The target is dihydrodipicolinate reductase from Paracoccaceae.

Target sequence: MKSAAIAILLLIGASGAASAQEVWNRLKGLDLNNGLVAQRLRFDDGATQSFGEDGSTRYAGDTSRRGHWKVAEDKLCAAWPPTVDWACYRVHRSGDGKRLRFTAEDGSETFATYMSR

Starting nanobody, numbered sequentially along the chain: QVQLQESGGGLVQAGESLRLSCAASGGTFSTYAMGWFRQAPGKEREFVASISRSGDSSYAMDFVKGRFTISRDNSKNTLYLQMNSLKPEDTAVYYCAAIEIPTTPRGGPQPVYWGQGTQVTVSS

In silico complex, binder last:
């Protein structure tokens, strides 16, 4: 068997490097909403967040906080009293569907994992 | 780091008006939401009103709604609170605060910078 059979499987070079890149799929509109509603997420620091159908969202970590969420312009937007600003994030889901990546306006990224219900 | 300094407090009679100002320096004022808080003697500090980074949206608590108006001028790095129809119950030290906009969807910090406060006293 020639090394070409392994090469069609992209083992050494640039093709293998491209296939080794982590796949992230942008969530938009209804898919974004459905990917969050009634879900619980765990962030790297152990804190959690849930997203209610009523537009409520709850952070739970060392303390508990309540805020508001919506999907607008294909982004997750959240507002946390006392501020009235909405902060919005582009949301990507990993290829295996287990993780979410949130990208803020300044380009900073935050990662979370779906929790079992 | 942002420094905040309130001014415009004083002694007034019930029914009168005052305008508070909060001057910001040492940072980029327009990147913060802003708020007014107050603390009466023997009470906990309480939220009064807040305004978005752009100034396009604001919120005021029911106990001051219709009487107090929050506004900002980002070109002057200044936050304002117009207080009309003042009542003795409005007597307090008034603080401005800068509120950081979260970079994560799970919530953000509470107000991160505070002014030193300005006294408002409303006599009956």

Every structure and every effect on binding here comes from computer prediction, and none has been measured.

## Step 1: Position 52

Problem: Compare the S52H variant with the starting nanobody, our first reference. Which is predicted to bind more tightly?

Solution: The reference. The binder's S52, in CDR2, only grazes the target's V84 and D85. With histidine there, the complex cannot be modelled with confidence, so the new contacts are unknown. The ring may be too large for a spot so near the target's loop. S52 stays.

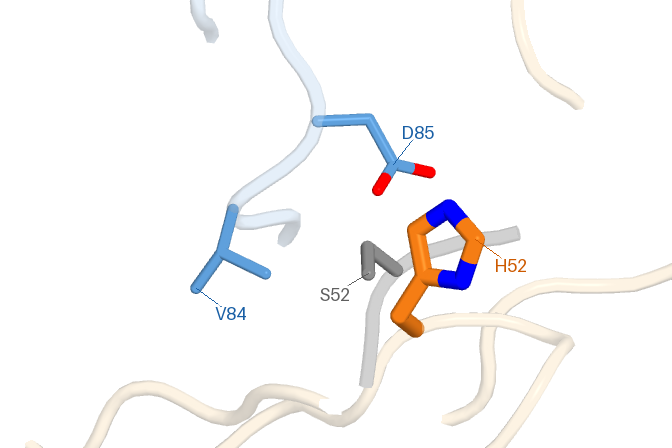
S52H beside the target's V84 and D85, with the old side chain gray, the new one orange and target residues blue. Each close-up shows one of several predicted models, with close polar atoms joined by dashes; the text goes by what most predictions agree on, which may be fewer bonds.

## Step 2: Position 107

Problem: What is the computed verdict on G107Y?

Solution: Highly beneficial. The binder's G107, in CDR3, has no side chain and hardly reaches the target's W80. Tyrosine lies against the target's Y59, R65 and W80 and hydrogen-bonds to R65. Elsewhere, the binder's I99 gains contact with the target's T83, while the binder's R106 stops packing against the target's Q49. The ring probably fills vacant space among aromatic and arginine side chains, which make good partners for a flat surface. G107Y enters the reference.

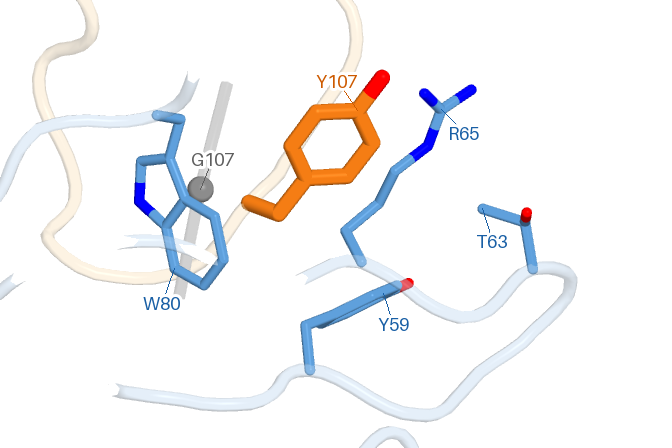
G107Y with the target's Y59, T63, R65 and W80.

## Step 3: Position 33

Problem: Does A33G make the nanobody a weaker binder in the prediction?

Solution: No, a stronger one. The binder's A33, in CDR1, brushes the target's T83 and D85, and glycine brushes only D85. No new contact explains the gain, though removing the methyl group may let the target's loop settle more comfortably. A33G is carried forward.

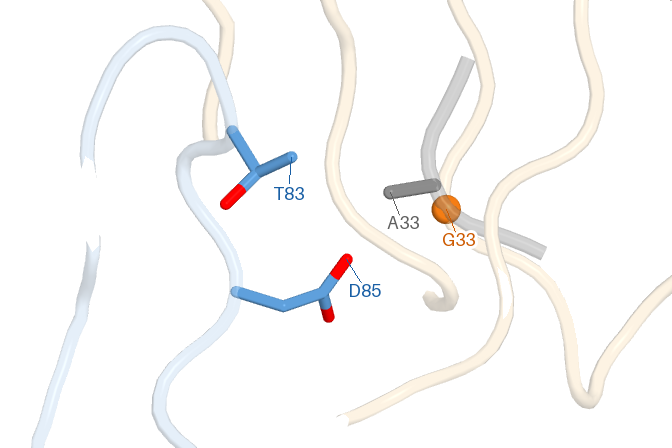
A33G near the target's T83 and D85.

## Step 4: Position 53

Problem: Set R53M against the reference. Which is expected to hold the target more tightly?

Solution: The reference, by a wide margin. The binder's R53, in CDR2, forms a salt bridge with the target's D85 and hydrogen-bonds to the backbone of the target's W86. Methionine preserves the packing and the backbone hydrogen bond with D85, but its uncharged side chain loses both the salt bridge and the bond to W86. Arginine's charged tip therefore seems to matter, and R53 stays.

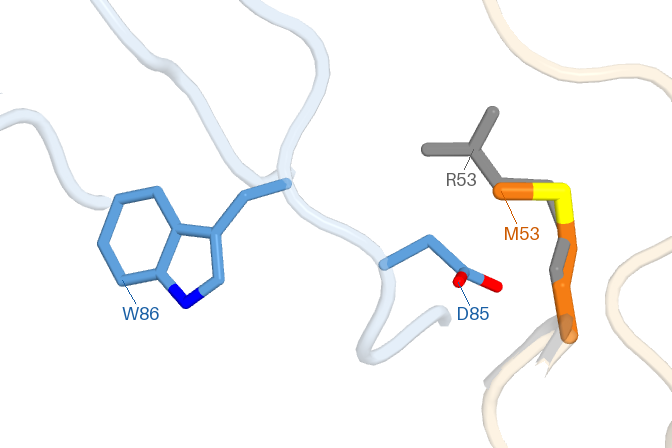
R53M with the target's D85 and W86.

## Step 5: Position 57

Problem: What is the predicted verdict on S57T?

Solution: Strongly detrimental. Serine and threonine at this CDR2 position both make only glancing contact with the target's V84, and the binder's T103 even gains contact with the target's A104. The contacts do not explain so large a loss. The reference keeps S57.

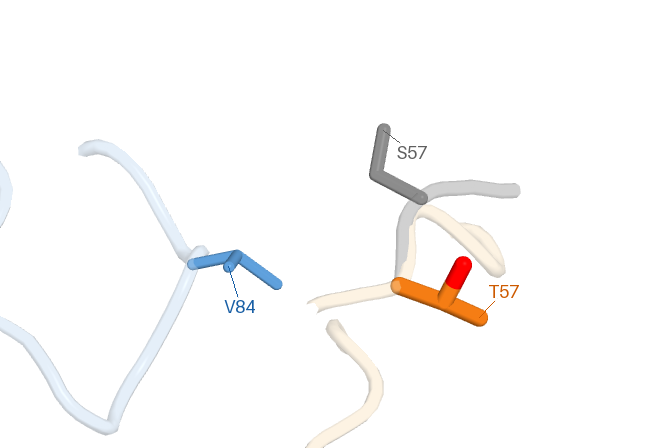
S57T near the target's V84, with the old binder laid onto the new pose.

## Step 6: Position 53

Problem: Does R53N weaken the modelled binding?

Solution: Yes, greatly. The variant yields no trustworthy model of the complex. Asparagine can form hydrogen bonds, but it is short and neutral, so it cannot reproduce arginine's salt bridge to the target's D85. Taken with methionine, this suggests that the position needs positive charge on a long side chain. R53 is retained.

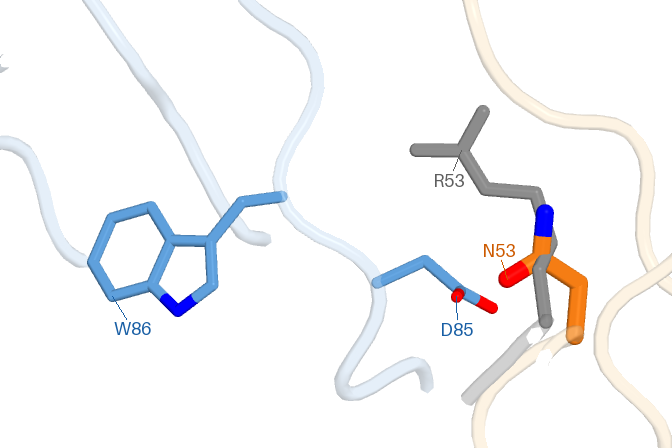
R53N alongside the target's D85 and W86.

## Step 7: Position 104

Problem: Which is predicted to bind more tightly, the T104M variant or the reference?

Solution: The reference, by far. Like threonine, methionine at this CDR3 position rests against the target's T110 and keeps a backbone hydrogen bond to the target's Y89. The binder's P102 gains contact with the target's A87, and its P109 with the target's W80 and T83, but its P105 leaves the target's L76. The longer side chain may shift the loop out of its best seat. The edit is dropped.

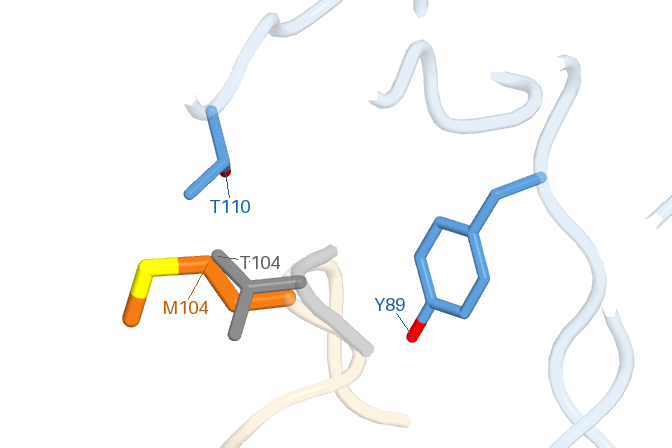
T104M with the target's Y89 and T110.

## Step 8: Position 106

Problem: What verdict does the prediction give R106Y?

Solution: Detrimental. The binder's R106, in CDR3, lies against the target's F43 and Y59 and forms a salt bridge with D45. Tyrosine keeps that packing and adds the target's A47 and Q49, but offers D45 only a hydrogen bond. Despite some new packing elsewhere in CDR3, the binder's P105 loses the target's L76, and its Y107 loses the target's R65. Wider contact apparently cannot repay the lost charge pair and the disturbed neighbours. R106 stays.

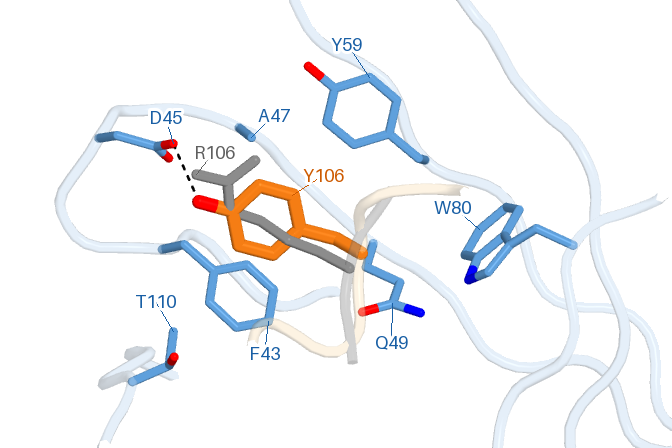
R106Y among the target's F43, D45, A47, Q49, Y59, W80 and T110.

## Step 9: Positions 99 and 104

Problem: Does I99F/T104S make this a weaker binder, as modelled?

Solution: No, a stronger one. In CDR3, phenylalanine takes over isoleucine's contact with the target's T83, and serine keeps threonine's contacts with the target's Y89 and T110. The binder's P102, R106 and P109 gain packing against the target's A87, Q49 and T83, respectively. The binder's I101 leaves the target's D85, and its P102 and Y107 lose hydrogen bonds to the target's Y89 and R65. The loop seems to resettle favorably, but neither edit can be credited alone. Both enter the reference.

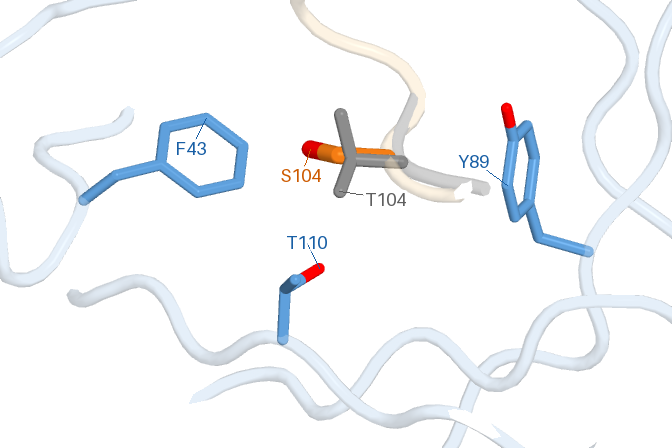
T104S with the target's F43, Y89 and T110.

## Step 10: Positions 99 and 106

Problem: Compare F99Y/R106W with the reference. Which has the tighter predicted binding?

Solution: The reference. Tyrosine still meets the target's T83. Tryptophan covers the target's F43, Q49 and Y59 as arginine does, but forms no salt bridge with D45. Amid other shifts in CDR3, the binder's S104 and P105 stop packing against the target's T110 and L76. The missing charge is a plausible cause, as with R106Y, although F99Y may contribute. Neither edit is kept.

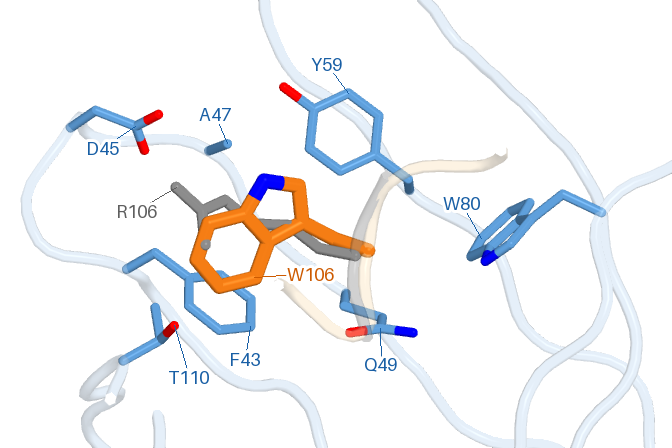
R106W among the target's F43, D45, A47, Q49, Y59, W80 and T110.

## Step 11: Position 108

Problem: What is the modelled verdict on G108R?

Solution: Beneficial. The binder's G108, in CDR3, scarcely meets the target's W80. Arginine packs against both W80 and the target's R65, although this brings like charges close together. The binder's S104 gains a hydrogen bond to the target's T110. The target's W80 also gains a backbone hydrogen bond with the binder's Y107 and contact with its P109, while the binder's R106 stops packing against the target's Q49. The added contacts presumably outweigh the repulsion. G108R is carried forward.

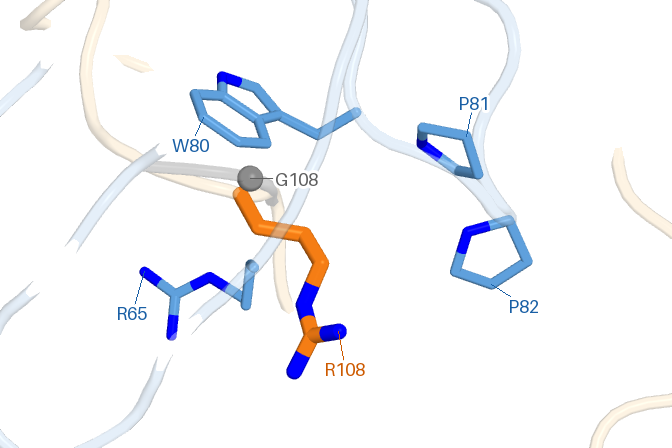
G108R with the target's R65, W80, P81 and P82.

## Step 12: Position 99

Problem: Is F99W expected to weaken binding?

Solution: Yes, severely. Phenylalanine contacts the target's T83, and tryptophan reaches its P82 as well. However, the binder's Y59 loses P82, its P102 leaves the target's A87, and its S104 loses the hydrogen bond to the target's T110. The binder's I101 and P105 gain some packing, but the larger ring appears to crowd the site. F99 stays.

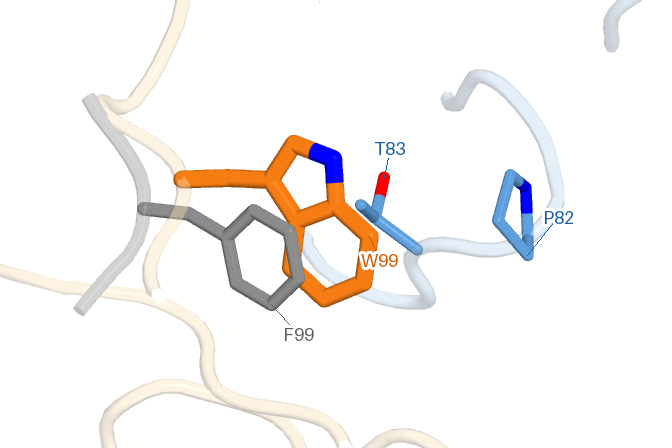
F99W beside the target's P82 and T83.

## Step 13: Position 50

Problem: Between the S50N variant and the reference, which is computed to bind more tightly?

Solution: Neither; they look equivalent. The binder's S50, in CDR2, hydrogen-bonds to the backbone of the target's P82. Asparagine keeps this bond, adds one to the backbone of the target's V84 and touches T83. CDR3 gains contacts with the target's D45 and P81 but loses some with W80 and T110, so the changes may simply cancel. The reference keeps S50.

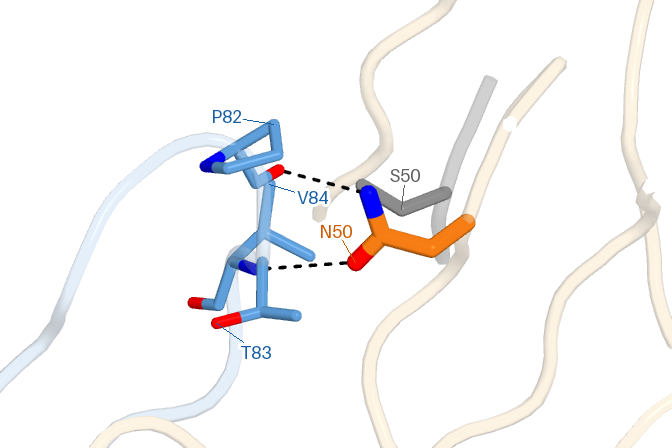
S50N with the target's P82, T83 and V84.

## Step 14: Position 107

Problem: What is the predicted verdict on Y107F?

Solution: Neutral. In the current reference, the binder's Y107 engages the target through a backbone hydrogen bond to W80, which phenylalanine preserves. The binder's P102 leaves the target's A87, and its S104 loses the hydrogen bond to the target's T110, at little apparent cost. The tyrosine hydroxyl seems dispensable here, but with nothing gained, Y107 stays.

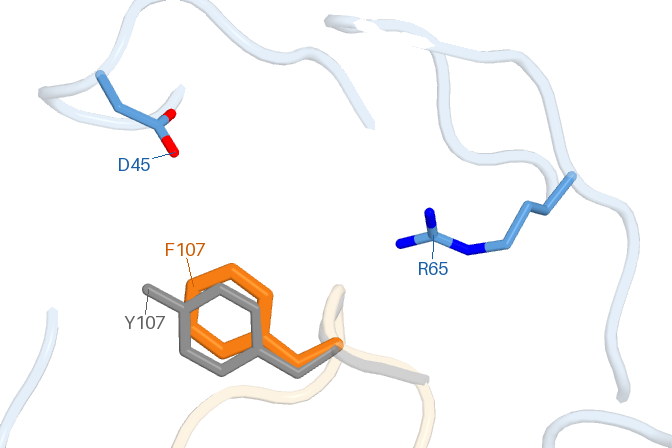
Y107F near the target's D45 and R65.

## Step 15: Position 105

Problem: Does P105T reduce the predicted affinity?

Solution: Yes, sharply. The binder's P105, in CDR3, nestles against the target's L76, Y89 and F102, with backbone hydrogen bonds to Q49 and W80. Threonine still bonds to Q49 and W80 but loses L76. The binder's S104 also detaches from the target's T110, and the binder's Y59 from the target's P82. A more polar, less rigid residue probably suits this hydrophobic pocket poorly. P105 stays.

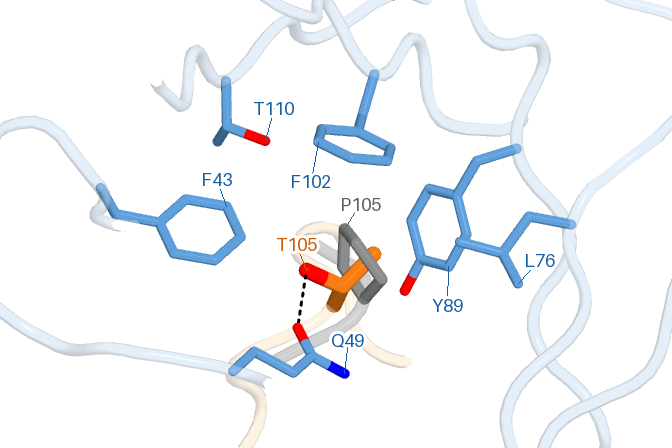
P105T among the target's F43, Q49, L76, Y89, F102 and T110.

## Step 16: Position 105

Problem: Compare P105L with the reference. Which is modelled as the tighter binder?

Solution: The reference, by a large margin. Leucine keeps proline's hydrophobic partners and adds the target's F43, yet loses the backbone hydrogen bonds to the target's Q49 and W80. The binder's Y107 also loses its bond to W80. Since both a polar and a nonpolar replacement fare badly, proline's compact ring and constrained backbone are probably what the pocket favors. The edit is dropped.

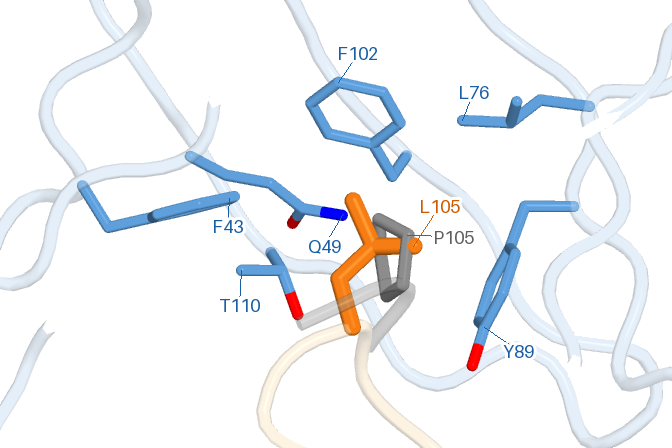
P105L among the target's F43, Q49, L76, Y89, F102 and T110.

## Step 17: Positions 50 and 99

Problem: What is the computed verdict on S50D/F99Y?

Solution: Strongly detrimental. Aspartate trades serine's hydrogen bond to the target's P82 backbone for one to the V84 backbone, and touches T83. Tyrosine keeps phenylalanine's contact with T83. CDR2 gains packing against the target's V84 and D85, while the binder's S104 loses its hydrogen bond to the target's T110. Negative charge near a loop bearing D85 may be costly, given that neutral asparagine is tolerated, but F99Y could share the blame. Neither edit is kept.

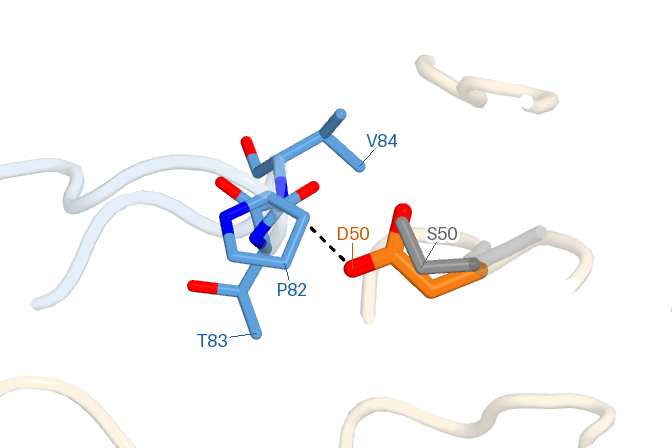
S50D with the target's P82, T83 and V84.

## The design and its target

The best design carries A33G/I99F/T104S/G107Y/G108R. It is predicted to bind far better than the starting nanobody, with a confidently modelled interface.

Final sequence: QVQLQESGGGLVQAGESLRLSCAASGGTFSTYGMGWFRQAPGKEREFVASISRSGDSSYAMDFVKGRFTISRDNSKNTLYLQMNSLKPEDTAVYYCAAFEIPTSPRYRPQPVYWGQGTQVTVSS

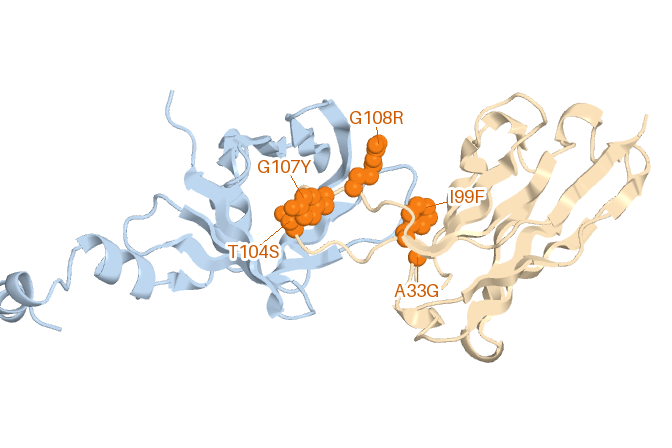
The whole final complex, with the target pale blue, the binder pale orange and side chains that differ from the start as orange spheres.

The predictions favor two arginines on the binder, each paired with a target aspartate: R53 with D85, and R106 with D45. Between them in the chain, the binder's P105 should remain a proline, seated against the target's L76, Y89 and F102. Beside it, a small hydroxyl-bearing residue at binder position 104 suits the target's T110 and keeps the backbone bond to Y89.

Around the target's R65 and W80, the predictions favor large side chains over glycine: an aromatic ring at binder position 107 and arginine at 108. Along the target's loop from P82 to D85, the binder's F47 and Y59 rest on P82. Here the favored binder residues are glycine at 33, serine or asparagine at 50, serine at 52 and 57, and phenylalanine at 99, which was introduced together with S104.

The predictions argue against neutralizing R53 or R106, replacing P105, or adding bulk at binder positions 52, 57 and 104. They also disfavor tryptophan at 99 and, less certainly, tyrosine there or negative charge at 50. On this target, extra contact appears to help only when the salt bridges and the seating of CDR3 survive.